The target is a DUF3990 domain-containing protein from Moorella. Its binding site combines a largely hydrophobic face, built mainly from helices, with neighbouring loops and strands that offer aromatic rings, charged side chains and exposed backbone.

Target sequence: MVRVFIGFHGTSKASADMILLDKRFLPSNREDEWLGKGIYFFEDDPDQAIDWCVRARKYKEWAILKTIIEAQEVLDLTRKLEWDMFLSIIKQLQGKMKQTKYKGKRLLNGVAINFICQQFPYEVVRAVFLVPGRSYPYDITNIPPVQIQICVKEERCIKSIEQWRCSNGGF

The binder is a 64-residue miniprotein with a strand region followed by two helices.

Starting sequence: MSDTLRVYLPAPDGDDVEIDEDGYAFVTVTREEIQAQKEIVRDVLEEEGDSSPALQAFRNHLNR

Modelled complex:
Amino acid sequence: MVRVFIGFHGTSKASADMILLDKRFLPSNREDEWLGKGIYFFEDDPDQAIDWCVRARKYKEWAILKTIIEAQEVLDLTRKLEWDMFLSIIKQLQGKMKQTKYKGKRLLNGVAINFICQQFPYEVVRAVFLVPGRSYPYDITNIPPVQIQICVKEERCIKSIEQWRCSNGGF
Amino acid sequence: MSDTLRVYLPAPDGDDVEIDEDGYAFVTVTREEIQAQKEIVRDVLEEEGDSSPALQAFRNHLNR
């Protein structure tokens, strides 16, 4: 079945202008990417994209791009079966790491997810994370602040791109 | 040196975790370690490939 997502991508205004002109993204290939190589979006939550621009990246001028994403093969780590499958491969890879001088080192999620996506035709990886970089008052609420991230592995899944808001204009 | 990088984490958990100037949690890894992890992945494919139960779970999921 085809799944449809609305994703919000926060970036510098200059990068956003180039993306809108070219009608295409440049995928992230950083070693520290949480869901591996791809194009990253916050699902259904433009305020997460704004927070990323303002708090994490600290762009002076930023824009939020709204996209429609369609995919048939989704690795959805918010689902129990898919999470259990992911954990199983993580355990196998960690077991192999224990046989090296890197025993006790942290296996990077991006390395593991890139491995999965090299072997299997997942077009999108979807996961939930706690919102990073802030302490939250657990004594007031036990409902954690979360964000859903979508990493698009195949550019063809991106069906539309439009500017939703920018730092100087507000939409 | 340029041989290390920060890998950021969703939560500040673990003895190896550092906190940056803005409150974000990360670990410092070497590029050698990152490359070694990529090679471990390759070795798993070469040694166990079709016989890995973990990989078979992904195949079963795609053929559902």

All structures here are models, and computation rather than experiment decides whether a substitution strengthens, weakens or maintains binding. Each variant is made from, and compared with, the best design so far, called the template.

## Variant 1: V41M and V44F

In the binder's first helix, Val41 touches target Leu93 and Phe115, while Val44 meets target Gln92, Leu93 and Lys96. The pair of substitutions is predicted to be advantageous and enters the template. Met41 additionally reaches target Leu107, Val111 and Ala112, and Phe44 adds target Ile89 and Phe115. Larger side chains probably fill this hydrophobic face better, though neither can be credited alone.

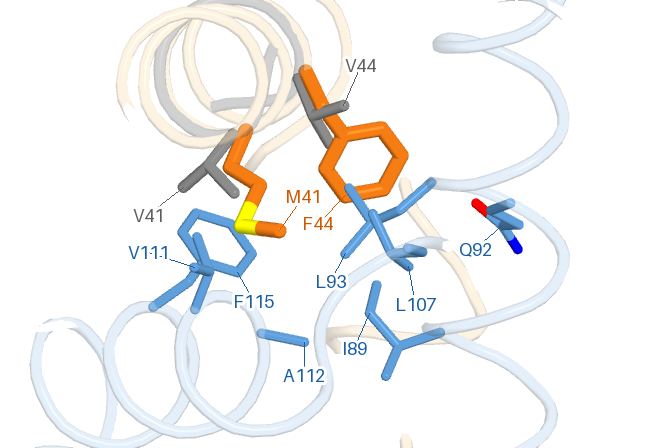
V41M and V44F near target Ile89, Leu93 and Phe115, with old side chains gray, new ones orange and target residues blue. These views use one predicted model apiece and draw its polar contacts as dashes; some don't hold up in repeat predictions, and the text doesn't count them.

## Variant 2: L45V

Leu45, in the binder's first helix, rests against target Phe115 and Gln119. With valine, predicted binding is essentially unchanged, and the template stays. The shorter side chain reaches both partners, so leucine's extra length seems dispensable.

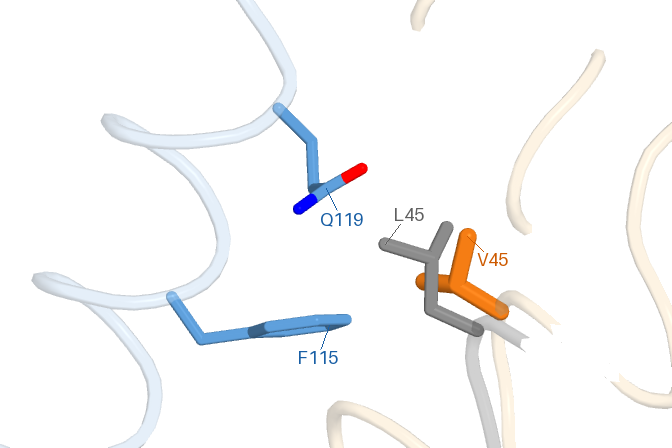
L45V beside target Phe115 and Gln119.

## Variant 3: A36G and R64K

Binder Ala36, in the first helix, lies against target Tyr102, and the binder's terminal Arg64 grazes target Glu73. The substitutions are predicted to be tolerated, without benefit, and are not kept. Glycine only brushes the ring and lysine finds no lasting partner, suggesting that the original contacts contribute little.

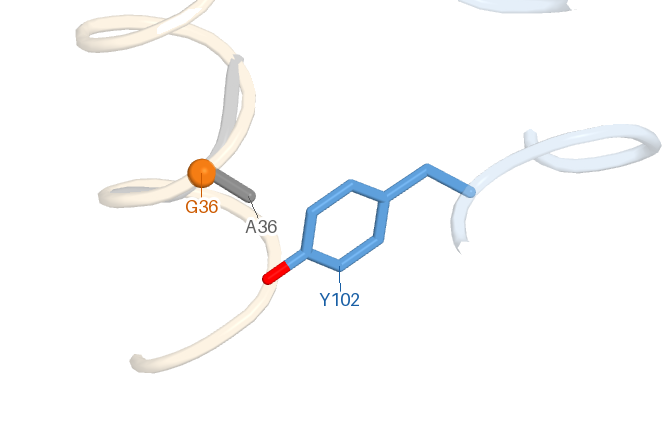
A36G beside target Tyr102.

## Variant 4: P10R, E21G and F44M

In the binder's loops, Pro10 touches target Trp34 and Phe129 and pairs with the backbone of target Leu130, while Glu21 makes a backbone hydrogen bond to target Arg134. Binder Phe44 covers the hydrophobic face. Predicted binding is sharply reduced. Arg10 retains only target Phe129, Gly21 disengages, and Met44 loses target Ile89. Any of these losses could contribute.

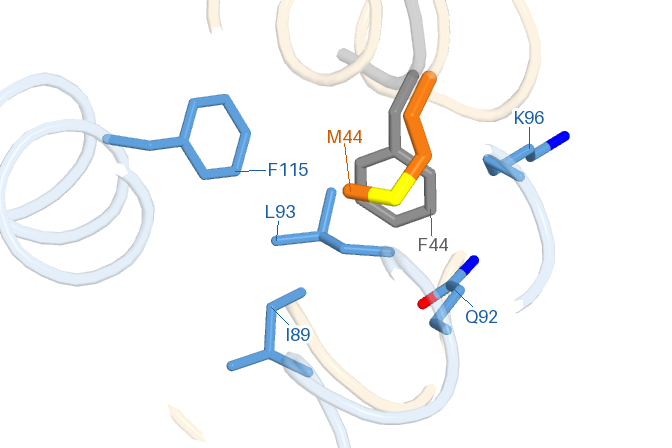
F44M among target Ile89, Gln92, Leu93, Lys96 and Phe115.

## Variant 5: P10K and H61N

Binder Pro10, next to target Trp34 and Phe129, now changes with His61 of the second helix, which touches target Glu82 and Met85 and hydrogen-bonds to target Tyr122. This variant is less likely to bind, by the model. Lys10 gains a hydrogen bond to target Gln147 but loses the backbone pairing, and Asn61 keeps only target Met85. Either loss might outweigh the new bond.

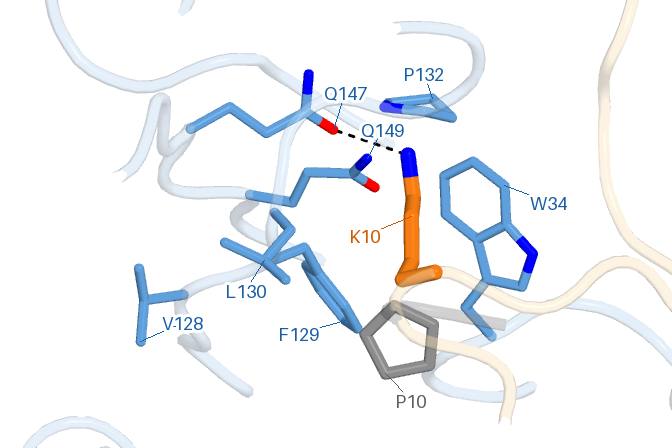
P10K near target Trp34, Phe129, Leu130 and Gln147.

## Variant 6: D13Y

Asp13, in a binder loop, makes a backbone hydrogen bond to target Arg106. Tyrosine improves predicted binding and joins the template. The bond survives, and the new residue also leans on target Leu130, probably burying nonpolar surface that aspartate cannot cover.

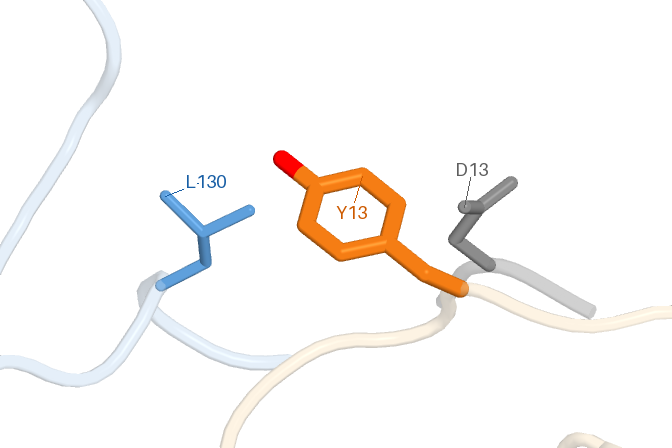
D13Y beside target Leu130.

## Variant 7: L55Y

Leu55, in the binder's second helix, contacts target Ile89 and Phe120. The substitution is predicted to be advantageous and is carried forward. Tyr55 gives up target Ile89, keeps Phe120, and both touches and hydrogen-bonds to target Gln119. A ring with a polar tip seems well suited to this mixed aromatic and polar patch.

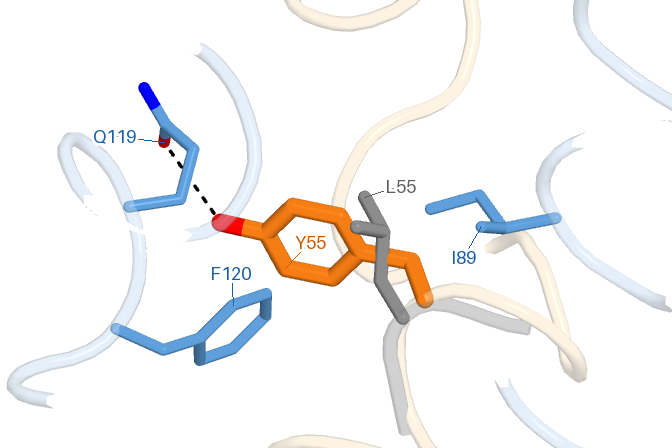
L55Y near target Ile89, Gln119 and Phe120.

## Variant 8: L5N and Y8F

On the binder's first strand, Leu5 touches target Asp32 and Tyr8 lies against target Trp34. Together the substitutions reduce predicted binding. Asn5 has no stable partner, and Phe8 takes over the backbone hydrogen bond to target Trp34 from binder Leu9. The pairing with target Leu130 also disappears. The strand may have shifted, but the two effects cannot be separated.

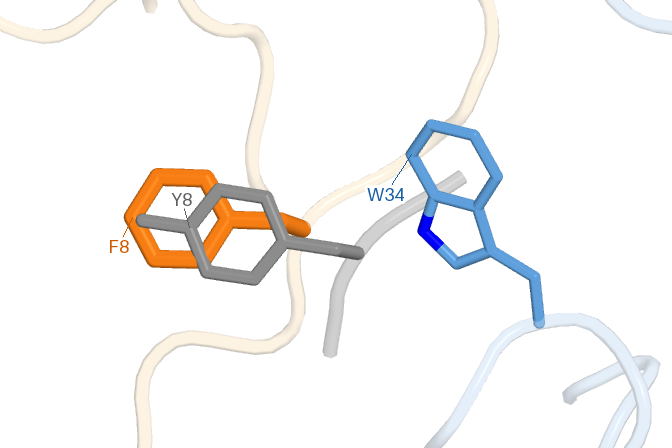
Y8F beside target Trp34.

## Variant 9: D22A

Binder loop residue Asp22 forms a salt bridge with target Lys58 and a backbone hydrogen bond to target Arg55. Alanine leaves predicted binding about the same, so the template keeps aspartate. Only the backbone bond remains. The salt bridge is apparently worth little, as is common where water competes for the charges.

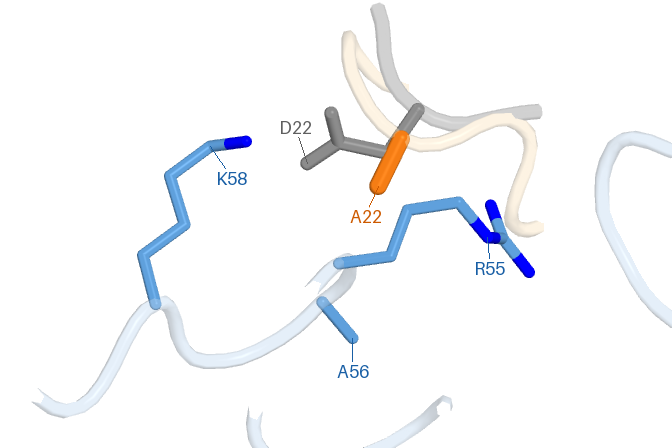
D22A near target Arg55, Ala56 and Lys58.

## Variant 10: A54D

Ala54, in the binder's second helix, sits against target Ser88 and Ile89. Aspartate is predicted to be severely damaging. It keeps both contacts and even hydrogen-bonds to the serine, but stripping water from a charge beside isoleucine probably costs more. Backbone bonding around the binder's first strand also changes.

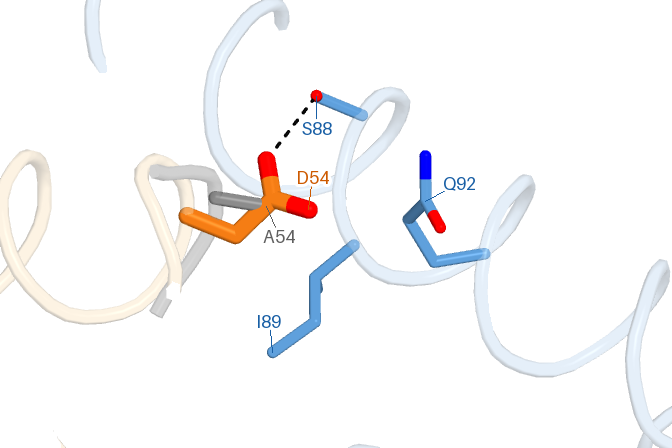
A54D near target Ser88, Ile89 and Gln92.

## Variant 11: Q37M

Gln37, in the binder's first helix, touches target Met97, Leu107 and Leu108 and hydrogen-bonds to the target backbone at Arg106 and Leu108. With methionine, predicted binding is reduced. Packing extends to target Val111, but both hydrogen bonds vanish. Extra nonpolar contact seems a poor exchange for an amide that satisfies backbone groups.

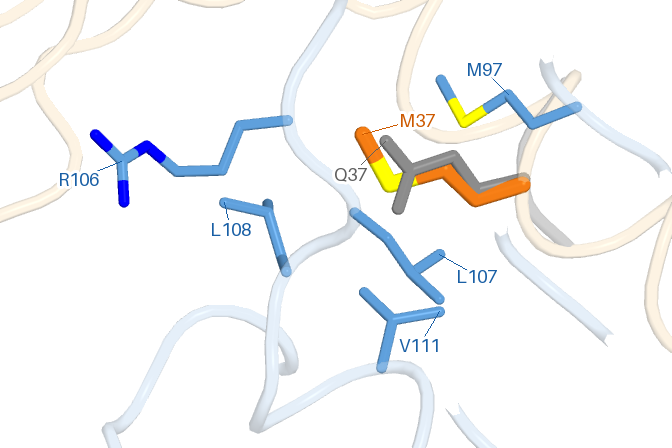
Q37M among target Met97, Arg106, Leu107, Leu108 and Val111.

## Variant 12: Y8E

Binder Tyr8, which rests on target Trp34, now changes alone. By the model, the variant is less likely to bind. Glu8 makes a backbone hydrogen bond to the tryptophan in place of binder Leu9, while binder Pro10 and Ala11 lose their hold on target Leu130. Tyrosine's packing may help position this whole segment.

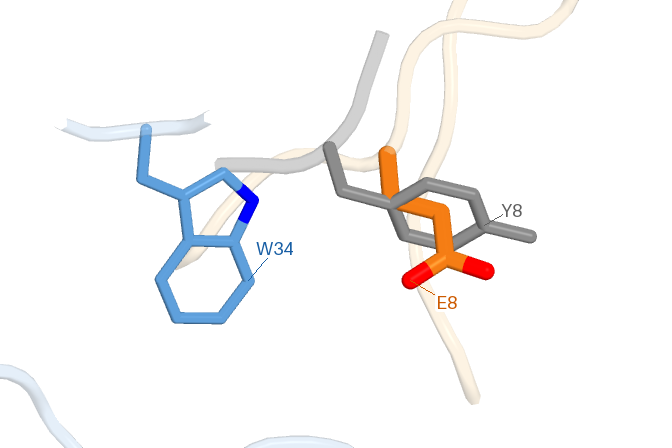
Y8E beside target Trp34.

## Variant 13: I40V, M41I and L62I

In the binder's first helix, Ile40 touches target Met97 and Thr100, and Met41 touches target Leu93, Leu107, Val111, Ala112 and Phe115. In the second, Leu62 meets target Glu73, Phe120, Pro121 and Tyr122. Predicted binding is improved, and all three substitutions enter the template.

Val40 now meets target Lys96 and Met97, Ile41 keeps target Leu93, Val111 and Phe115, and Ile62 retains leucine's partners. Elsewhere, binder Ile34, Phe44 and Tyr55 gain contact with target Leu108, Ile89 and Phe115, respectively. The helices may settle more snugly, although no single substitution is isolated.

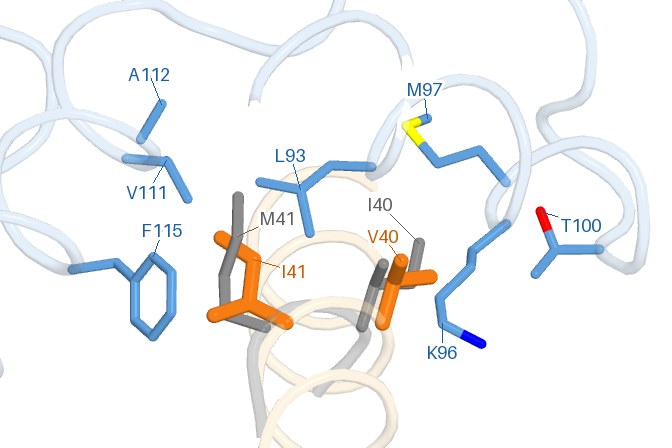
I40V and M41I near target Leu93, Lys96, Met97, Val111 and Phe115.

## Variant 14: P12D

Pro12, in a binder loop, only skims target Leu130. Predicted binding falls steeply with aspartate. Asp12 finds no stable partner, and binder Leu9 loses its contacts with target Trp34 and Arg106. Proline's own faint contact cannot explain this, but its rigidity may shape the loop.

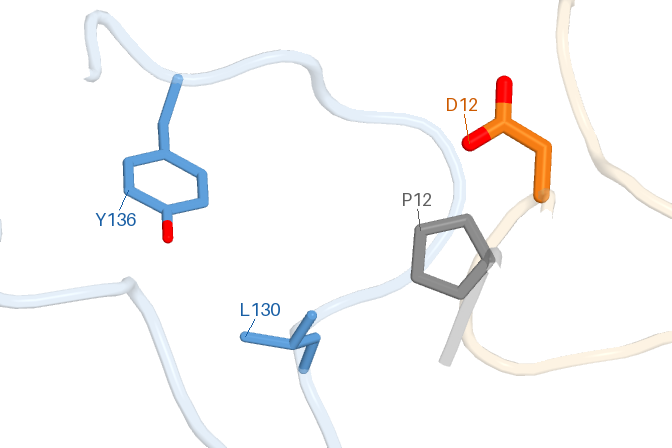
P12D near target Leu130 and Tyr136.

## Variant 15: Y55H

Binder Tyr55 now lies against target Phe115, Gln119 and Phe120, hydrogen-bonding to the glutamine. Histidine makes the design far less likely to bind, by the model. Of those partners, only target Phe120 remains. The smaller, more polar ring probably offers neither tyrosine's reach nor the hydrophobicity of the earlier leucine.

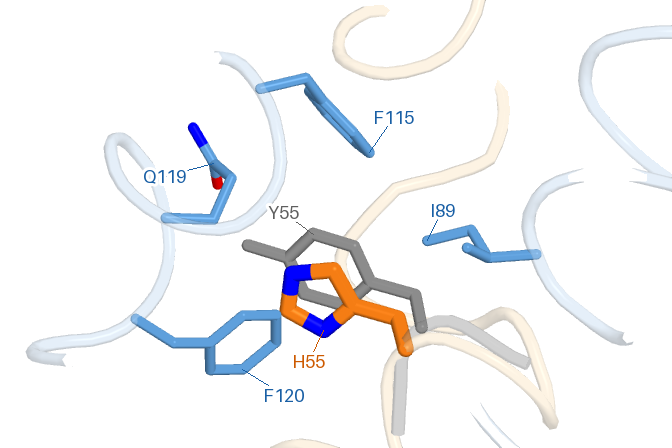
Y55H near target Ile89, Phe115, Gln119 and Phe120.

## Variant 16: Q37T

Binder Gln37 bridges the target backbone at Arg106 and Leu108 and touches target Met97 and Leu107. Threonine is predicted to be highly damaging. It contacts target Leu107 and Val111 but makes neither hydrogen bond. Taken with methionine, this suggests that the position needs both length and a polar tip.

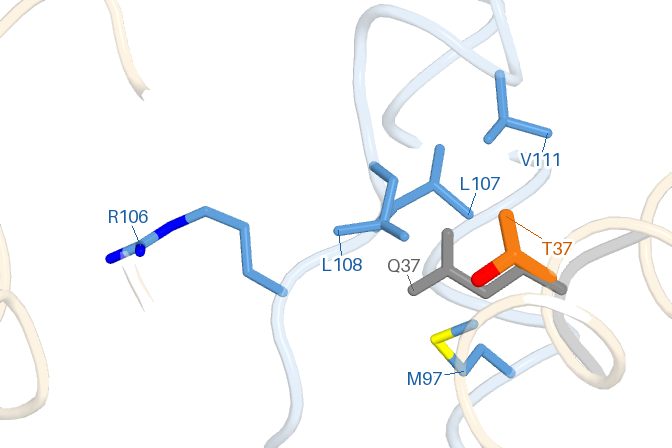
Q37T among target Met97, Arg106, Leu107, Leu108 and Val111.

## Variant 17: Y8M

Methionine replaces binder Tyr8, the neighbour of target Trp34. Predicted binding is reduced. Met8 touches target Trp34 and Trp52, yet the backbone hydrogen bond again moves from binder Leu9 to position 8. All three variants lacking this tyrosine share that shift, so strand placement may matter more than added contact.

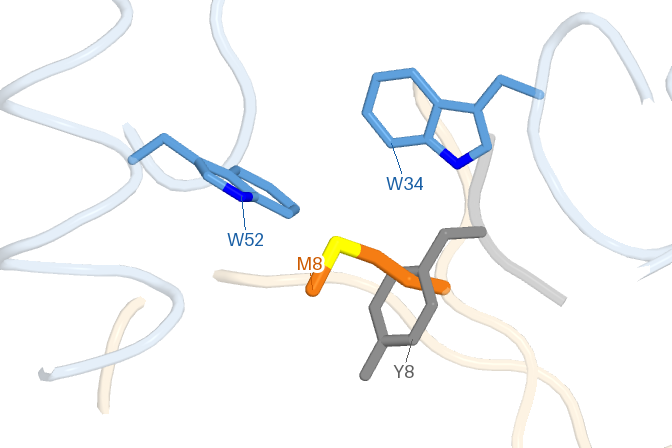
Y8M beside target Trp34 and Trp52.

## The resulting design

The best design is variant 13, carrying D13Y, I40V, V41I, V44F, L55Y and L62I relative to the start. Its predicted binding is greatly improved over the starting design, and its interface is modelled with confidence.

Final sequence: MSDTLRVYLPAPYGDDVEIDEDGYAFVTVTREEIQAQKEVIRDFLEEEGDSSPAYQAFRNHINR

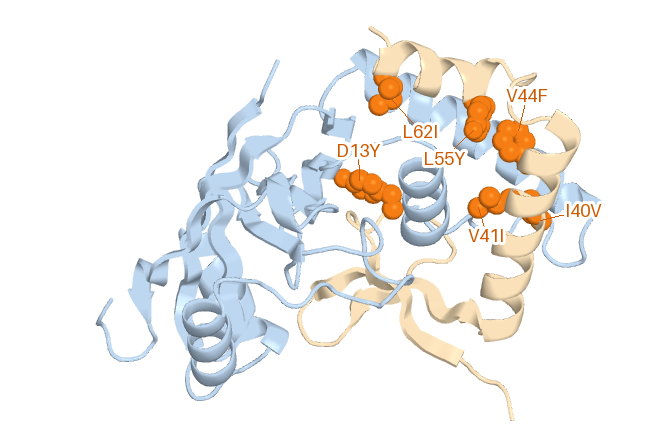
The final complex, with the target pale blue, the binder pale orange and side chains that differ from the start as orange spheres.

## What the target wants

The predictions favor hydrophobic side chains across the helical face. Binder Ile41 and Phe44 cover target Leu93 and Phe115, while binder Phe58, never varied, and Ile62 meet target Phe120 and Tyr122. Polar groups are favored where they reach specific partners: binder Gln37 to the target backbone at Arg106 and Leu108, and binder Tyr55 to target Gln119.

Around target Trp34 and Leu130, the models prefer tyrosines at binder positions 8 and 13 and proline at 12. Binder Pro10 and His61 also look worth keeping, though they were changed only in combination. Binder positions 22, 36, 45 and 64 accept the substitutions tried.

The predictions argue against aspartate at binder positions 12 and 54, histidine at 55, losing the amide at 37, and changes that displace the first strand's backbone bonds, even when they bring a new contact.